The target was a bacterial protein of the recombinase family, and the sequence used may represent just one of its domains. The binder was a helical minibinder of 84 residues.

Target sequence: MADTKSSRVIGYACEDEEIALQVDALRNEGVSIIYMEKNDDLDLRPELDRCLASLTDGDTLIVYGIDRIAKSVRDFITVAVMASGLGASIRSLTQPVDTSGPAGALLVKVLKEVVALEERTLNGPLTERAVS

Starting binder: SERERERERERRRELLEFMEMIKDSLLMYLMGDPGAEERLEEILVEHPMERFADSPHFQELMRILRSHEVLRPVLERALRRKRQ

Modelled complex:
Amino acid sequence: MADTKSSRVIGYACEDEEIALQVDALRNEGVSIIYMEKNDDLDLRPELDRCLASLTDGDTLIVYGIDRIAKSVRDFITVAVMASGLGASIRSLTQPVDTSGPAGALLVKVLKEVVALEERTLNGPLTERAVS
Amino acid sequence: SERERERERERRRELLEFMEMIKDSLLMYLMGDPGAEERLEEILVEHPMERFADSPHFQELMRILRSHEVLRPVLERALRRKRQ
Repeated sequence: MADTKSSRVIGYACEDEEIALQVDALRNEGVSIIYMEKNDDLDLRPELDRCLASLTDGDTLIVYGIDRIAKSVRDFITVAVMASGLGASIRSLTQPVDTSGPAGALLVKVLKEVVALEERTLNGPLTERAVS
Repeated sequence: SERERERERERRRELLEFMEMIKDSLLMYLMGDPGAEERLEEILVEHPMERFADSPHFQELMRILRSHEVLRPVLERALRRKRQ
């Protein structure tokens, strides 16, 4: 079934010392909504969770910088994989990062393999690899 | 045997380290860093990829690199250099 594509531009920002800069930059891009994380606790990012849950095919998620949506490459992979699975892309304003193209899609596939291998390595030797 | 399991664990750790270096270079590439292709090529040349040949993760990585118009020549150059 072919659905009507959404083309929303959505912002995500962290409430830190540069929040005004982030919000101004996101508004200049014409975002329809900004999800604003109230703290930078590594363990809890409820606004990011809500943002990702809202994504649909054709959406673009814009952040001021990759460091505002990910604390590590692993975090970025998790977010990028989730967004890609929903048909959405991620774009950074301060780096030339855009996951909407063929190069971005292939990078997400490579990053997915790295994450899977890392989990097996950190969890030790496994005799069964049936996970999904 | 326990020795074979230990060797397999070591190869897995080596593969993880290799693939993490590859991912960093691909992130550089996505970000438009002009040194990304050279970095990727050097990683491929410096690591003994034949040790990873049976890994599904390595096989998928090779498939991805071969399928990409810009990255395939980088892989091909690296393979040529390793044979020399």

The site lay mainly on a helical stretch of the target from A103 to L122, where hydrophobic residues mix with charged ones. It also took in the following loop, G124 to L126, and a neighbouring patch that included I66 to F76 and V97.

All structures and effects on binding described here were predicted by computer, and none was measured. Each mutant was compared with the baseline, meaning the best design up to that point. Changes always refer to the binder. The first baseline was the starting design, which could not be placed on the target with confidence.

The first mutant combined R12K and L26R, both in helix 1, and scored below the baseline. One change kept a positive charge, while the other put a charge in place of a hydrophobic side chain. Neither design had a reliable binding mode, so no contact could account for the difference. Both changes were dropped.

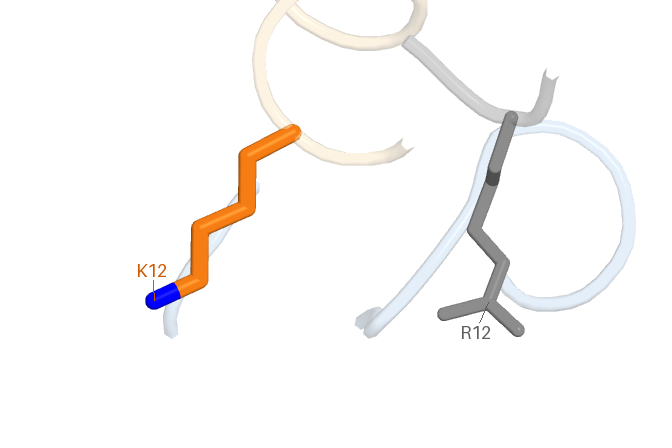
R12K, with the old binder overlaid on the new pose, the old side chain in gray and the new in orange; target residues are blue in the close-ups, though none is near enough to appear here. Each close-up shows one of several predicted models, with close polar atoms joined by dashes; the text goes by what most predictions agree on, which may be fewer bonds.

E20T, also in helix 1, left the prediction about where it was. Trading an acidic side chain for a small, neutral one did not settle the binder's position on the target, and the starting design remained the baseline.

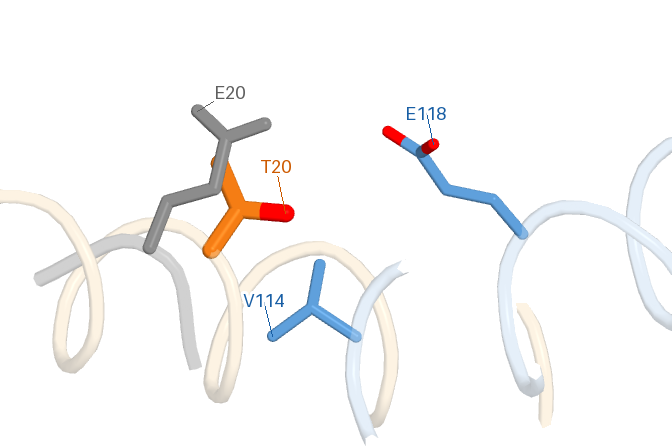
E20T, shown with target residues V114 and E118.

The pair L15Y and L16V came out behind in the prediction. Of these adjacent leucines in helix 1, one became a larger aromatic residue and the other a shorter, branched one. With the placement still uncertain, neither could be singled out as the cause, and both leucines stayed.

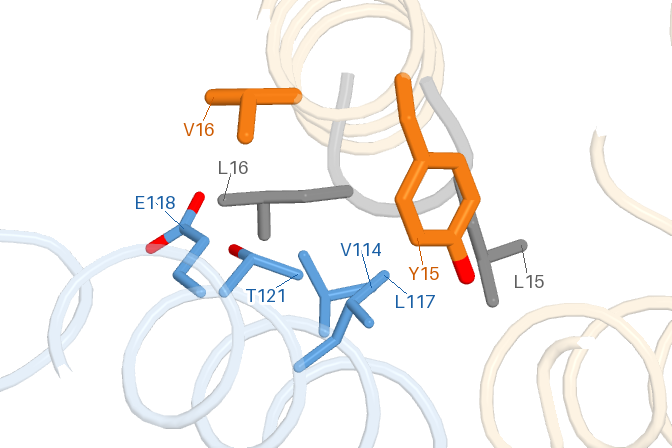
L15Y and L16V, shown with target residues V114, L117, E118 and T121.

K23E was predicted to strengthen binding. With this charge reversal in helix 1, the binder took up a defined position, and E23 lay against the target's V73 and V114. The carbon portion of a glutamate can cover hydrophobic surface in this way. Its negative end, however, sat near the target's equally negative E118, so the local contacts did not fully explain the gain. The mutant became the baseline.

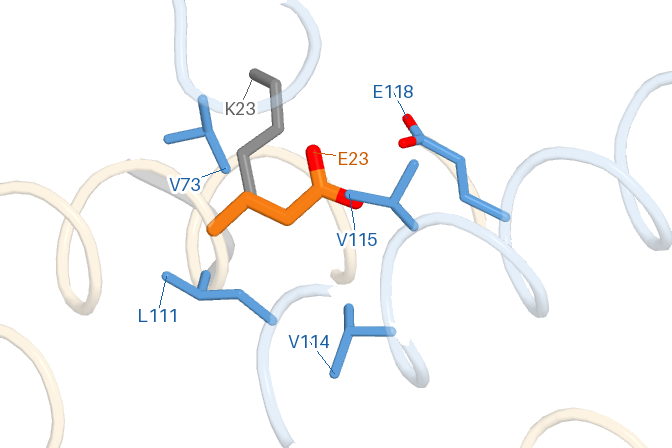
K23E, with the old binder overlaid on the new pose, shown with target residues V73, L111, V114, V115 and E118.

Next came R11M with L27W, a mutant that was superior by the score. In helix 1, R11 had made no consistent contact, whereas M11 rested on the target's L126. L27 had touched only V73, but the broad tryptophan ring spread over I66, A70, K71, S72 and V73. The binder's M31 also reached the target's D67, while its E23 and L61 lost contact with V114.

Added nonpolar packing at both ends of the site was a plausible reason for the gain, although the share of each change was unknown. Both were carried forward.

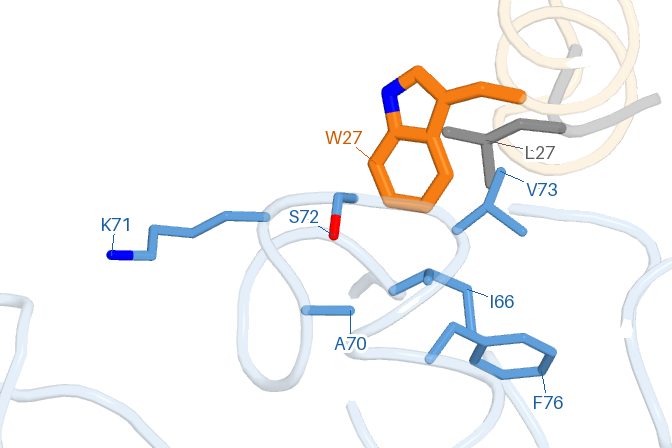
L27W, shown with target residues I66, A70, K71, S72, V73 and F76.

H57L, in helix 4, scored about level with the baseline. The histidine had lain against the target's L117, T121 and L126, and the leucine retained only T121. Elsewhere, the binder's E23 formed a salt bridge with the target's R74. The losses and the gain may have offset each other, and the change was not adopted.

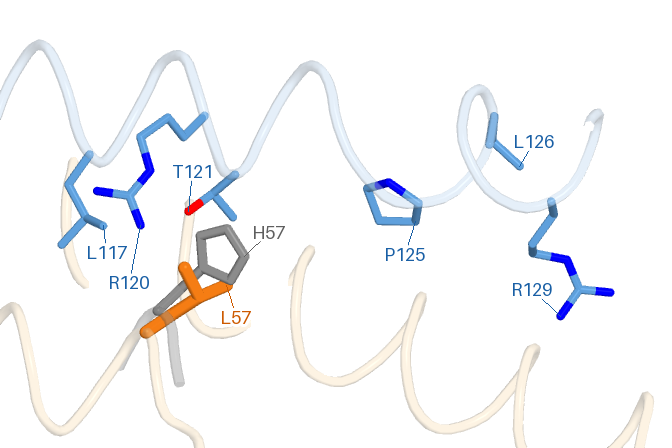
H57L, shown with target residues L117, R120, T121 and L126.

M19I came out ahead in the prediction. Both the old and the new side chain, in the middle of helix 1, packed against the target's L117, E118 and T121, while the binder's E23 shifted from V73 to V114. Since position 19 kept the same partners, its contacts gave no clear explanation. Isoleucine is less flexible than methionine and may have filled the space more snugly. I19 entered the baseline.

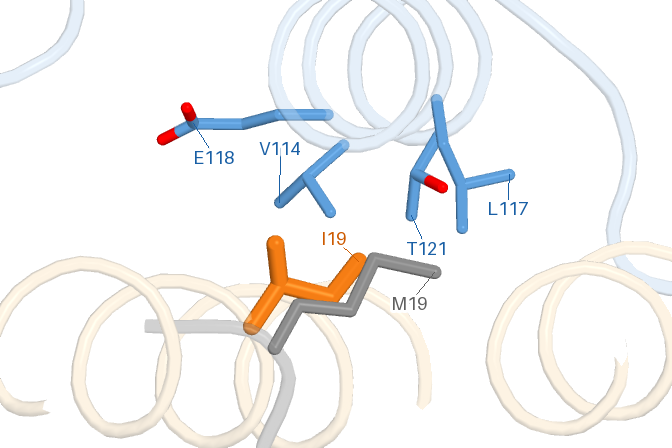
M19I, shown with target residues V114, L117, E118 and T121.

Y29E was predicted to impair binding. The tyrosine, late in helix 1, had covered the target's L107, and the glutamate found no lasting partner. An aromatic ring suits an exposed leucine, whereas a carboxylate prefers water, so the loss of that hydrophobic contact was the likely cause. Y29 was retained.

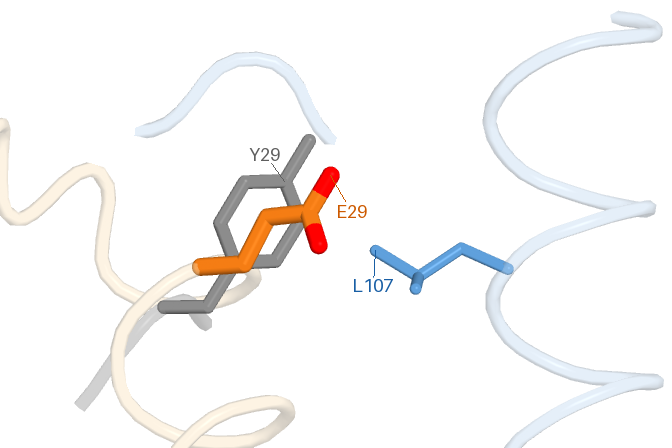
Y29E, shown with target residue L107.

I19V was inferior by the score. Valine, only one carbon smaller than isoleucine, still touched the target's E118 but no longer reached L117 or T121. The series at this position suggested that reach mattered: methionine and isoleucine both spanned the patch, while valine was branched like isoleucine but too short. The baseline kept I19.

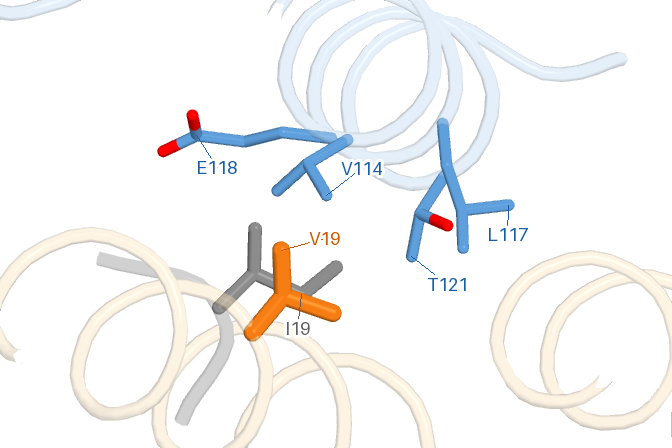
I19V, shown with target residues V114, L117, E118 and T121.

Together, R12L and L71S scored far below the baseline, and the mutant could no longer be placed with confidence. R12, in helix 1, had hydrogen-bonded to the target's backbone at T121 and G124 and had lain along T121 and L126. L71, in helix 5, had only grazed V110.

A leucine side chain cannot donate hydrogen bonds, which made the loss of the arginine an attractive explanation. Yet a serine at 71 could also have loosened the binder's own fold, and the mutant did not separate these possibilities. Neither change was kept.

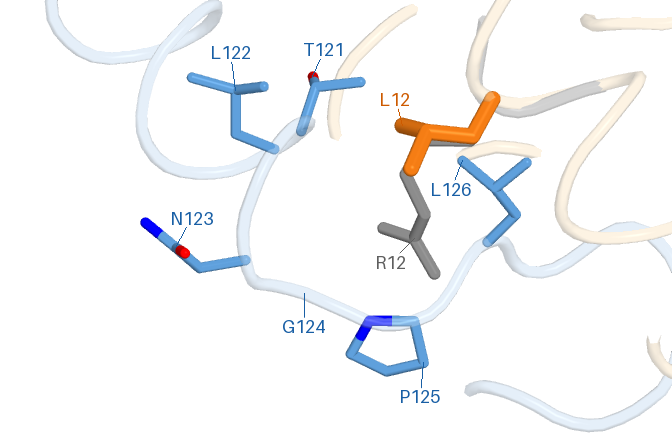
R12L, with the mutant overlaid on the earlier design's pose, shown with target residues T121, L122, G124, P125 and L126.

L26M with R63K made little difference to predicted binding. In helix 1, L26 had packed against the target's L111, and methionine kept that contact while extending to V114. Position 63, in helix 4, had no stable partner as either arginine or lysine. The binder's S55 gained a hydrogen bond to the backbone of the target's L126, and its M31 lost contact with I66. These conservative changes appeared to rearrange contacts without net benefit, so the baseline stood.

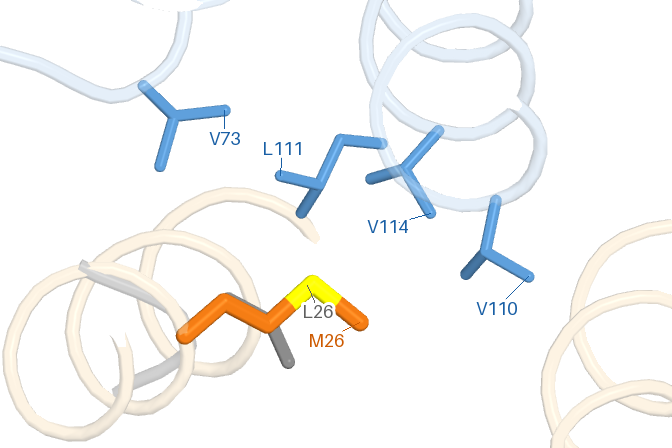
L26M, shown with target residues V73, V110, L111 and V114.

For F52W, in helix 3, the score was essentially unchanged. Neither ring made regular contact with the target, so the larger aromatic surface apparently had nothing to cover. F52 stayed.

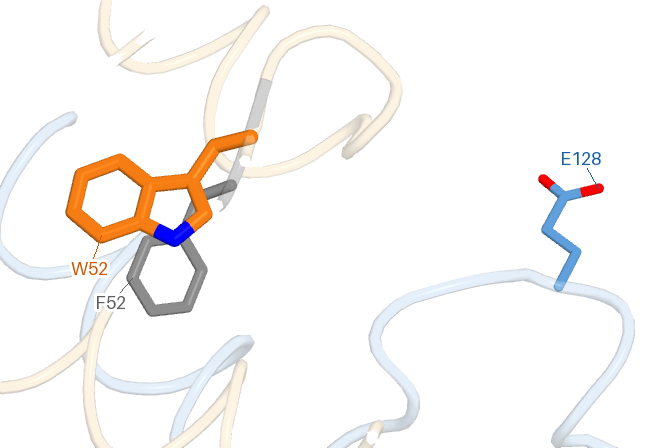
F52W, shown with target residue E128.

D54Y came out roughly even with the baseline. This loop position did not engage the target consistently as aspartate or as tyrosine, which probably explained why so different a side chain had so little effect. The change was set aside.

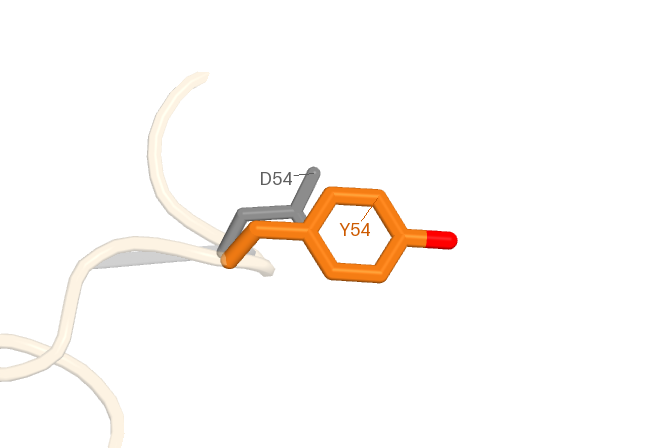
D54Y, with no target residue near enough to be drawn.

E60I was predicted to weaken binding greatly. Glutamate and isoleucine at this helix 4 position both touched the target's L117. The binder even gained a hydrogen bond from H68 to the target's E113, along with packing of L71 against V110, so the contacts did not explain the drop. The glutamate's charge or its greater tendency to form a helix may have mattered. E60 remained in place.

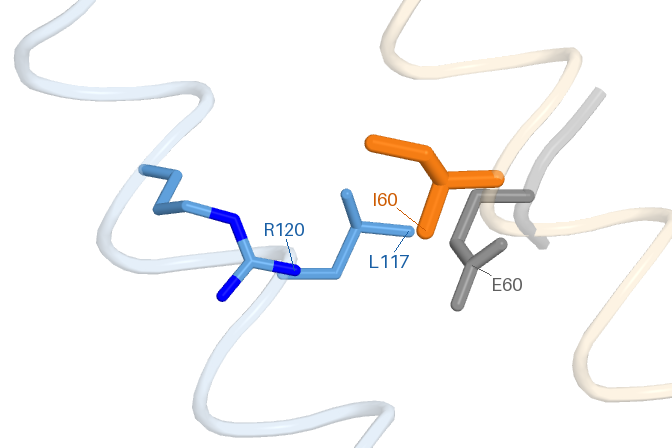
E60I, shown with target residues L117 and R120.

A mutant carrying E20R and H57L was predicted to improve binding. E20, in helix 1, had lacked a steady partner, whereas R20 lay against the target's E118 and formed a salt bridge with it. In helix 4, H57 had touched L117 and T121 in this baseline, and L57 added R120 and L126.

H57L alone had been neutral, as had E20T, which pointed toward the new charge pair as a contributor. Those mutants came from earlier baselines, however, and L57 packed more broadly this time, so the credit could not be assigned with certainty. Both changes were carried forward.

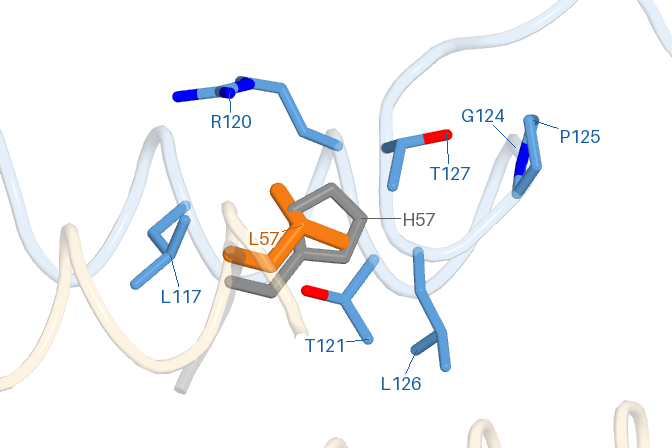
H57L, shown with target residues L117, R120, T121 and L126.

L15K with R20Q, both in helix 1, scored below this new baseline. L15 had packed against the target's T121, which the lysine only brushed. Q20 hydrogen-bonded to E118 but, being neutral, could not preserve the salt bridge. The binder's L57 also lost R120 and L126. Poorer packing and the missing charge pair were both reasonable explanations, and the two changes were discarded.

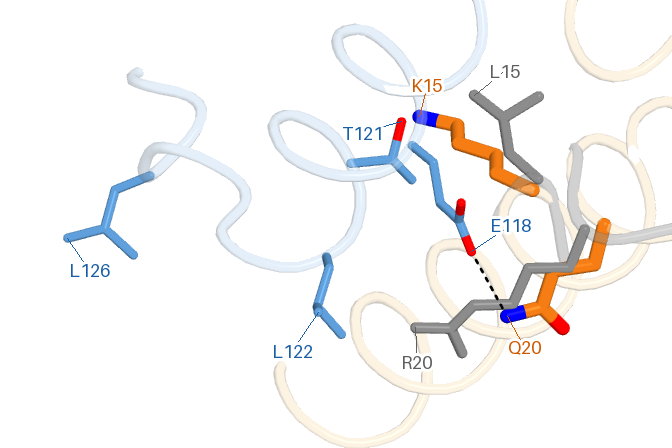
L15K and R20Q, shown with target residues E118, T121, L122 and L126.

M11Y with R12H came out far behind in the prediction. Near the start of helix 1, M11 had rested on the target's L126, and the tyrosine made no dependable contact. H12 still touched T121, but its hydrogen bond went to the backbone of T121, where that of R12 had gone to G124. The binder's L57 lost L126 as well. The mutant seemed to have lost its hold on the target's loop, though neither change could be blamed alone. M11 and R12 were kept.

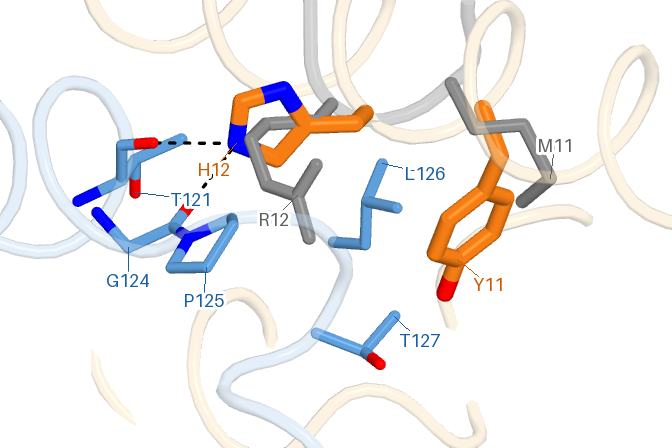
M11Y and R12H, shown with target residues T121, G124, P125 and L126.

The best design overall therefore carried R11M, M19I, E20R, K23E, L27W and H57L. It scored far above the starting design, and its interface was predicted with confidence.

Final binder: SEREREREREMRRELLEFIRMIEDSLWMYLMGDPGAEERLEEILVEHPMERFADSPLFQELMRILRSHEVLRPVLERALRRKRQ

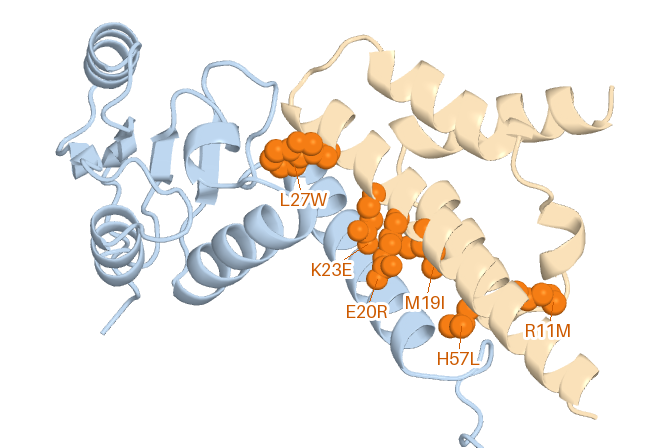
The whole final complex, with the target in pale blue, the binder in pale orange and the side chains that differ from the start as orange spheres.

For this target, the predictions favored a long, largely hydrophobic face on helix 1. At one end, the large aromatic W27 covered the target's I66 and A70 to V73, flanked by L30 on I66, F76 and V97 and by M31 on I66 and D67. Nearby, aromatic Y29 covered the target's L107 and aliphatic L26 its L111. In the middle, isoleucine was the preferred way to span L117, E118 and T121 from position 19, with L15 and L16 also meeting T121. At the other end, flexible M11 reached the target's L126.

Among polar residues, the favored design had R12 to hydrogen-bond to the backbone at the target's G124 and R20 to pair with E118. Glutamate was preferred to lysine at 23 and to isoleucine at 60, for reasons the contacts left unclear. Helix 4 and the loop after it supplied a second line of packing through L57, E60, L61, I64 and H68, and R63 ended up paired with the target's E113, though also close to the like-charged K109.

The predictions argued against shortening I19, putting an acid at 29 or replacing E60 with isoleucine. They also disfavored every mutant that removed R12 or put a charge at 15 or 26, although each of those carried a second change. Larger aromatic residues at 52 and 54, which had no steady contact with the target, brought no predicted benefit.